Edits to a minibinder against a Bacillaceae DUF2642 protein

The starting design is a 64-residue minibinder modelled against a DUF2642 domain-containing protein from Bacillaceae. All structures and binding changes are computed, and none is confirmed by measurement.

Target: MSLESRPINEIRYEVVTEAFTEAIGSRALIMIAEFPFLVIGQIEKVVGDFVFICVETTHISELEGRVMRIHLDDVVVFYIENDGPRIPKINS

Starting design: GEVIIEVYPREELLKKGEPYPYDQVVVTFDGRPFYFPMDANLSEEEKRRVAEVLAEYFQEAANQ

The two are predicted to dock like this:
């Protein structure tokens, strides 16, 4: 089956899953559609349908330093540092 | 520091010949571009809010 004949949401899910799986240990910025919610942190693991992020910065300070479990279907924006530009830190 | 936000619909990206499920938000921060794939199936209001939150984060960083 060619990429053009596949459901677009299936392609999106595969892109996100592969990106995070290949970048375990990297710092990333993720957004989910609710609120919307922004999370910056280190990718800890990808297990099943979830990415686990060790939270550095987010809208809720009580989550900082914790591991957040995010369903891959809920990821609407992502950026993984790898060798690219560093996501700036905001000091509080 | 100057922060520039641009949004490109996936239709502009498809000319590269691959199915691509993402619009792209580009944030230029201190002259360096960050490329953010954004789910193209979001509503227009959801896309605007995503871009606003990204802009707010990078603008606050630029103000430090």
């Amino acid at each position: 089956m060619s990429l053009e004949s596949r459901p677009i949401n299936e392609i999106r899910y595969e892109v996100v899953t592969e990106a995070f799986t290949e970048a375990i240990g990297s710092r990333a910025l993720i957004m989910i559609a609710e609120f919307p919610f922004l999370v910056i942190g280190q990718i800890e693991k990808v297990v099943g349908d979830f990415v686990f992020i060790c939270v550095e910065t987010t809208h809720i300070s009580e989550l900082e330093g914790r591991v957040m479990r995010i369903h891959l279907d809920d990821v609407v924006v992502f950026y993984i540092e790898n060798d690219g530009p560093r996501i700036p830190k905001i000091n509080s | 520091g100057e922060v520039i936000i641009e949004v490109y619909p996936r239709e502009e990206l498809l000319k590269k010949g691959e199915p691509y499920p993402y619009d792209q938000v580009v944030v230029t921060f201190d002259g360096r571009p960050f490329y953010f794939p954004m789910d193209a199936n979001l509503s227009e209001e959801e896309k605007r809010r995503v871009a606003e939150v990204l802009a707010e984060y990078f603008q606050e960083a630029a103000n430090q």

The binder's third strand lies against target V77, F78 and Y79, and its helix covers target L29, M31, L38, P88 and I90. Its loops meet the target helix around R12. Each design edits the baseline, the best binder so far. Residues belong to the binder unless marked as the target's.

1. F58H+Q64N alters helix residue F58, on target P88, and terminal Q64, on target I90. Predicted affinity falls sharply. H58 still meets the proline, but N64 only grazes the target and F29 loses target P88. A more polar ring may suit this nonpolar patch poorly, though either edit could be responsible.

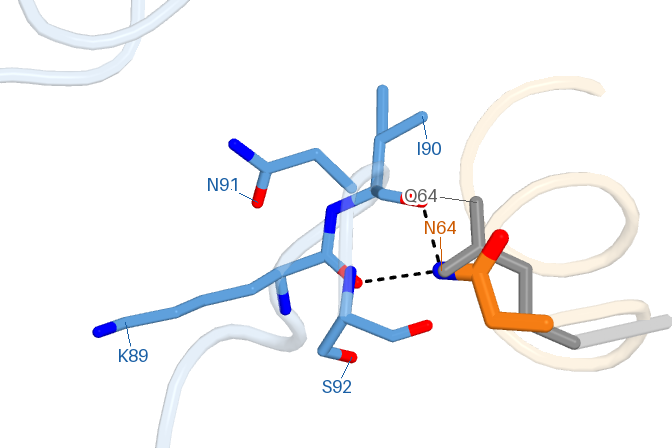
Q64N beside target K89, I90 and N91, with the old side chain gray, the new one orange and target residues blue. These views use one predicted model apiece and draw its polar contacts as dashes; some don't hold up in repeat predictions, and the text doesn't count them.

2. P19T+L54Y replaces a loop proline touching target L3 and E4 and a helix leucine touching target L29 and M31. The pair should make binding much weaker. No reliable pose emerges, so crowding by the larger tyrosine is only a conjecture.

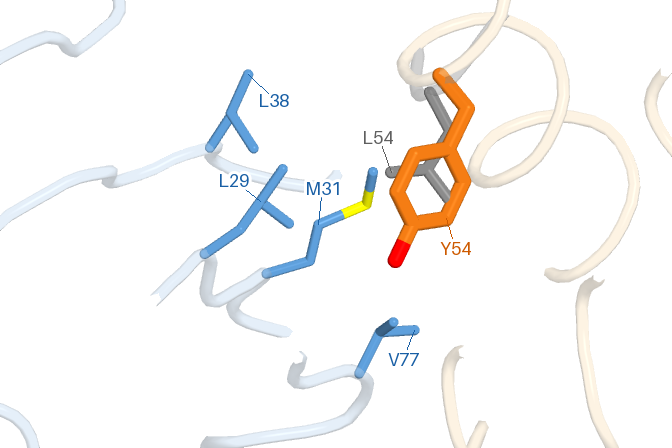
L54Y with target L29, M31, L38 and V77.

3. L42A+V50E changes loop residue L42, on target V76, and helix residue V50, on target M31 and P36. The variant is predicted to be strongly affinity-lowering. Its placement is uncertain; burying a carboxylate against nonpolar side chains is a plausible cost.

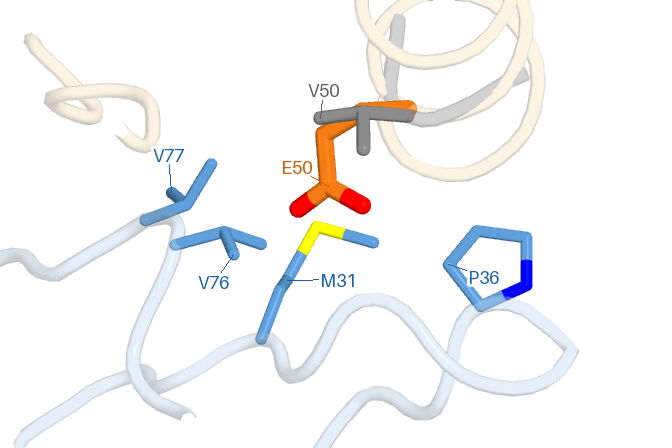
V50E laid onto the earlier pose, near target M31, P36, V76 and V77.

4. L42F+L54V edits the leucines on target V76 and on target L29 and M31. Modelled target engagement is greatly reduced. F42 keeps its contact, but V54 leaves both partners and merely brushes target V77, while P21 loses target I8 and I11. Valine may be too short to fill this space.

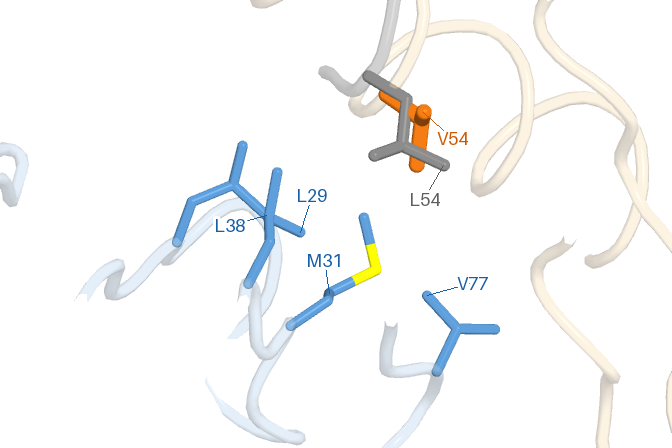
L54V with target L29, M31, L38 and V77.

5. P21W+V53T replaces P21, on target I8, I11 and R12, and V53, on target M31, P36 and L38. The result is expected to bind about as tightly as the baseline, which stays. W21 trades target R12 for L3 and V15, and T53 retains target M31 and L38. Gains and losses may cancel.

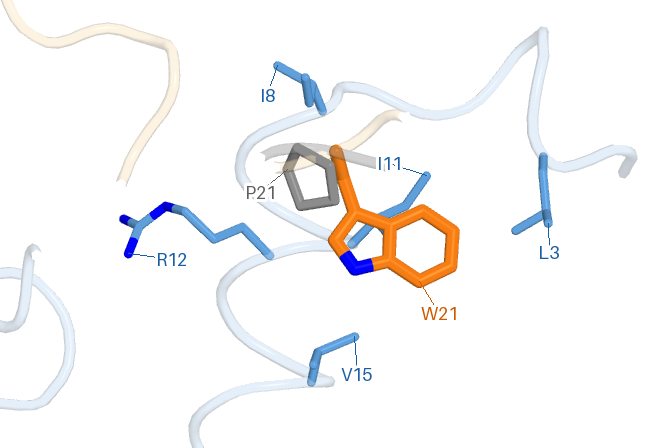
P21W with target L3, I8, I11, R12 and V15.

6. Y22F+E46R changes Y22, which touches target R12, V15 and F78 and hydrogen-bonds to the R12 backbone, and E46, which has no steady contact. This binder is predicted to outbind the baseline and replaces it. F22 gives up the hydrogen bond but adds target V16, and P37 gains a backbone hydrogen bond with target F78. R46 grazes target A33 and E34. Better nonpolar packing or removal of an acid near target E34 could explain the gain.

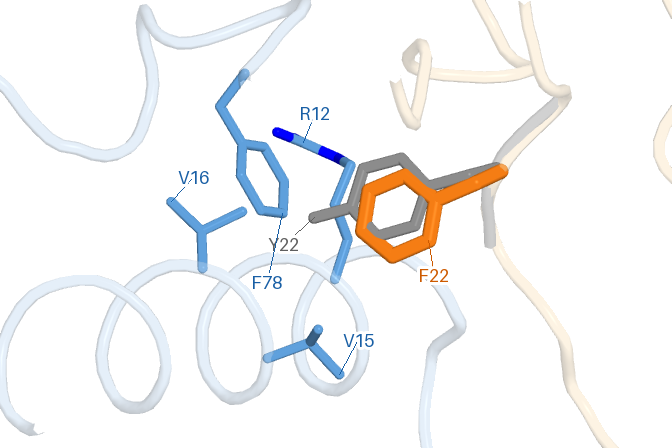
Y22F with target R12, V15, V16 and F78.

7. R46Y+L54I edits the arginine skimming target A33 and E34 and the leucine on target L29 and M31. Predicted affinity stays about level, and the baseline is kept. Y46 rests on target P36, and I54 on target M31 and V77. Isoleucine apparently preserves enough of leucine's nonpolar bulk.

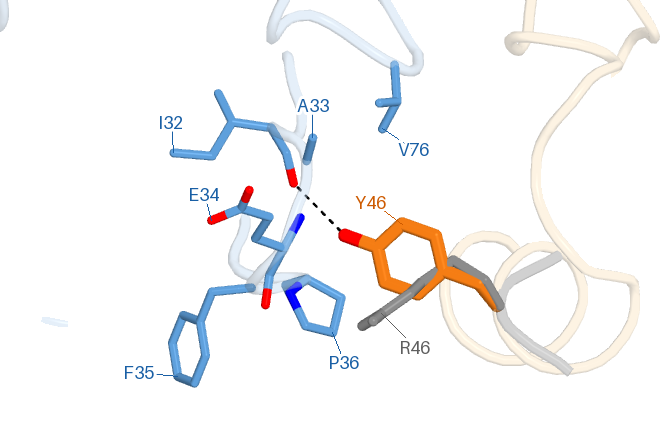
R46Y with target A33, E34, P36 and their neighbours.

8. P21W+R46I replaces the proline on target I8, I11 and R12 and the arginine near target A33 and E34. Binding should be little different. W21 holds target I8 and I11, while I46 makes no lasting contact. Arginine itself thus seems dispensable at 46.

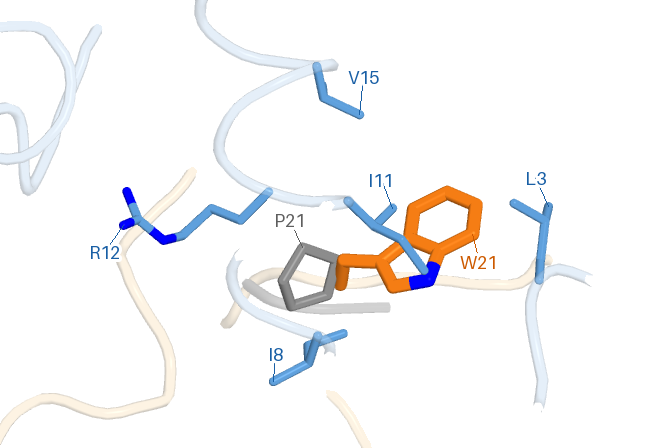
P21W beside target I8, I11 and surrounding residues.

9. N41D+L54R alters N41, hydrogen-bonded to target N9, and L54, on target L29 and M31. The variant is computed to be severely affinity-lowering and has no dependable pose. A charge in the nonpolar site at 54 is a likely cause, although N41D may contribute.

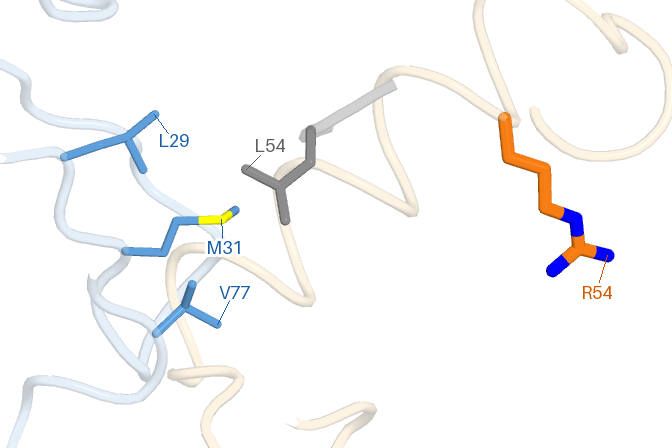
L54R laid onto the earlier pose, near target L29, M31 and V77.

10. A40P+L42E changes loop residues A40, without steady contact, and L42, on target V76. Predicted engagement improves, and this design becomes the baseline, retaining Y22F+E46R. P40 brushes target R12, E42 stays on target V76, and Q64 gains a hydrogen bond to the target K89 backbone. Proline may stiffen the loop, but the contacts do not settle the cause.

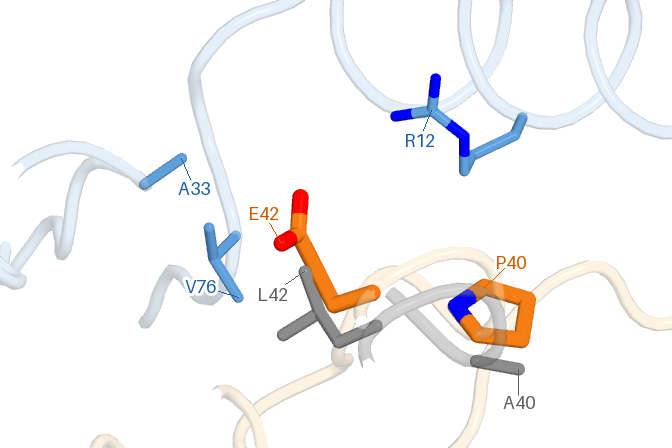
A40P+L42E with target R12, A33 and V76.

11. D39N+E42L replaces D39, which forms a salt bridge with target R12 and a backbone hydrogen bond with target V76, and E42, also on that valine. The result is predicted to bind more loosely than the baseline. N39 keeps the backbone bond and adds hydrogen bonds to the target D73 and V75 backbones, but loses the salt bridge. L42 remains on target V76. The missing charge pair probably outweighs the new bonds.

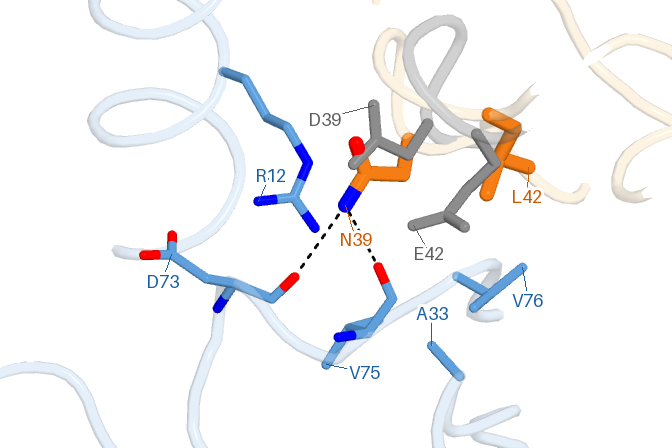
D39N+E42L with target R12, D73, V75 and V76.

12. F34L+E60A shortens strand residue F34, on target Y79, P85, R86 and I87, and helix residue E60, on target I90. The binder is expected to track the baseline closely and is not adopted. L34 keeps only target Y79 and P85, and A60 scarcely reaches target I90. The forfeited contacts appear to contribute little.

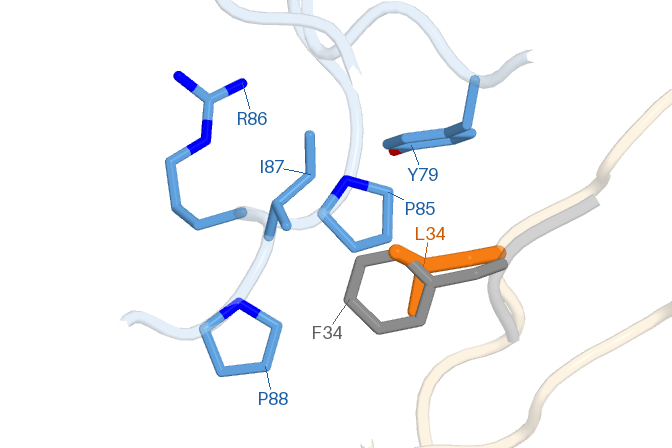
F34L with target Y79 and P85 through P88.

13. F34L+E42L pairs the same strand edit, against target Y79 and P85 through I87, with replacement of the glutamate on target V76. Modelled affinity is essentially unchanged. L34 again keeps target Y79 and P85, and L42 holds target V76. This tolerance of E42L points toward D39N as the cost in design 11 and A40P as the benefit in design 10, without isolating either.

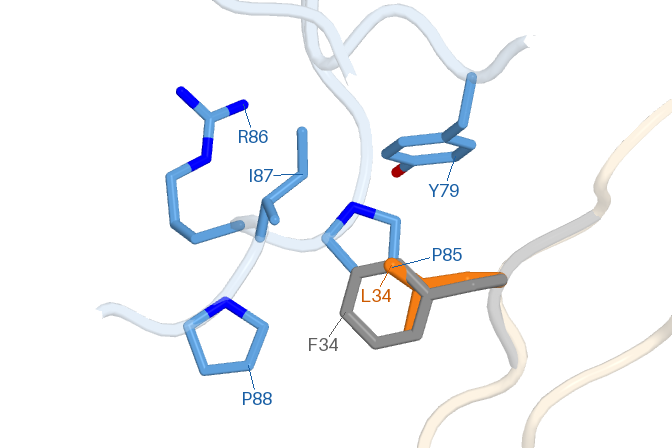
F34L beside target Y79, P85, R86, I87 and P88.

14. K15A+N41E edits K15, which has no steady contact, and N41, hydrogen-bonded to target N9. These edits should weaken binding. A15 also makes no contact, while E41 exchanges the hydrogen bond for a salt bridge with target R12. That arginine already pairs with D39, so another acid may not repay the lost bond.

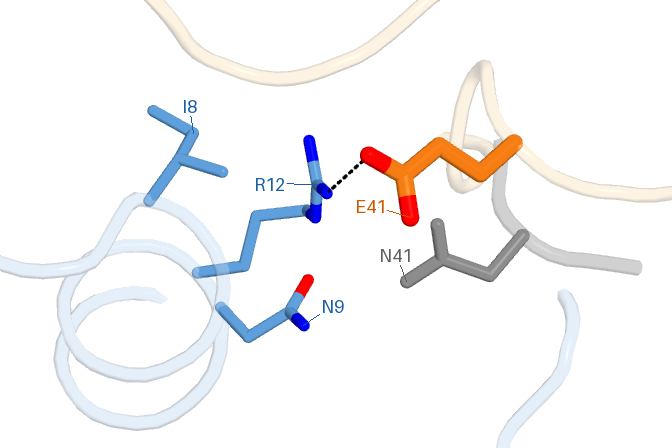
N41E with target I8, N9 and R12.

15. Y35F+F36Y moves a hydroxyl from strand residue 35, which grazes target F78 and Y79, to 36, which lies on target L29, V77 and Y79. The variant is predicted to be strongly affinity-lowering. Y36 keeps all three partners and F35 still skims target Y79, so these contacts do not explain the drop. Burying an unpaired hydroxyl at 36 could.

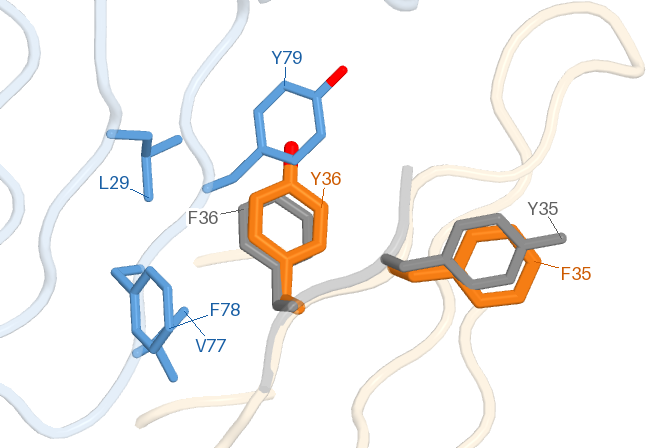
Y35F+F36Y with target L29, V77, F78 and Y79.

16. Y35W+E60R changes Y35, at the fringe of target F78 and Y79, and E60, on target I90. Computed engagement is comparable to the baseline, which stands. Both new residues keep those contacts, though Y57 loses its packing against target P88. Both sites seem permissive, suggesting that F36Y drove the loss in design 15.

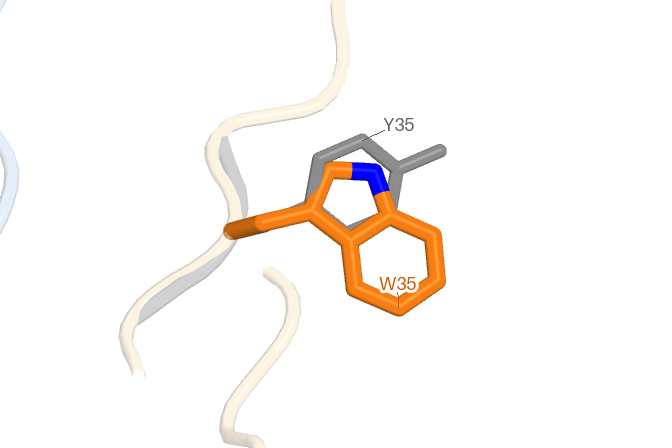
Y35W, with no target residue close enough to be drawn.

The best binder overall is design 10, carrying Y22F+A40P+L42E+E46R. It is predicted to bind more tightly than the start, with a confidently modelled interface.

Final design: GEVIIEVYPREELLKKGEPYPFDQVVVTFDGRPFYFPMDPNESEERKRRVAEVLAEYFQEAANQ

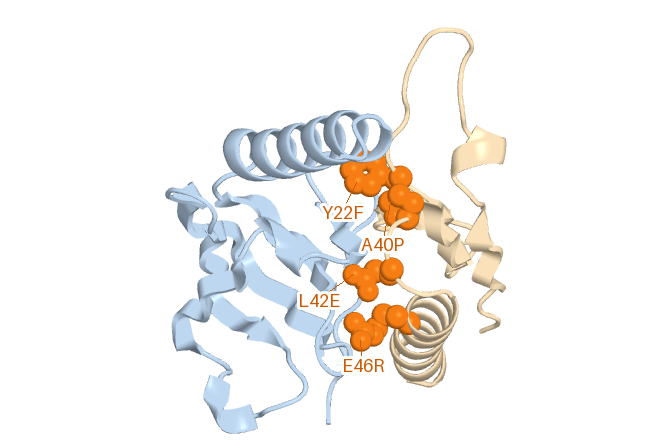
The final complex, with the target pale blue, the binder pale orange and side chains that differ from the start as orange spheres.

Because the edits come in pairs, preferences at single positions remain inferences. The predictions favor a nonpolar core over target L29, M31 and V77, made of F36, V50 and leucine or isoleucine at 54. They also favor F22 against target V15, V16 and F78, and keeping F58 on target P88, beside the untested Y57. Around the target helix, they favor D39 paired with target R12, a neutral N41 bonded to target N9, and probably proline at 40. Positions 21, 34, 35, 46 and 60 accept the alternatives tried, and 42 accepts leucine or glutamate. The changes to avoid are charge at 50 or 54, a smaller or much bulkier residue at 54, a hydroxyl at 36, an acid at 41 and loss of the charge at 39.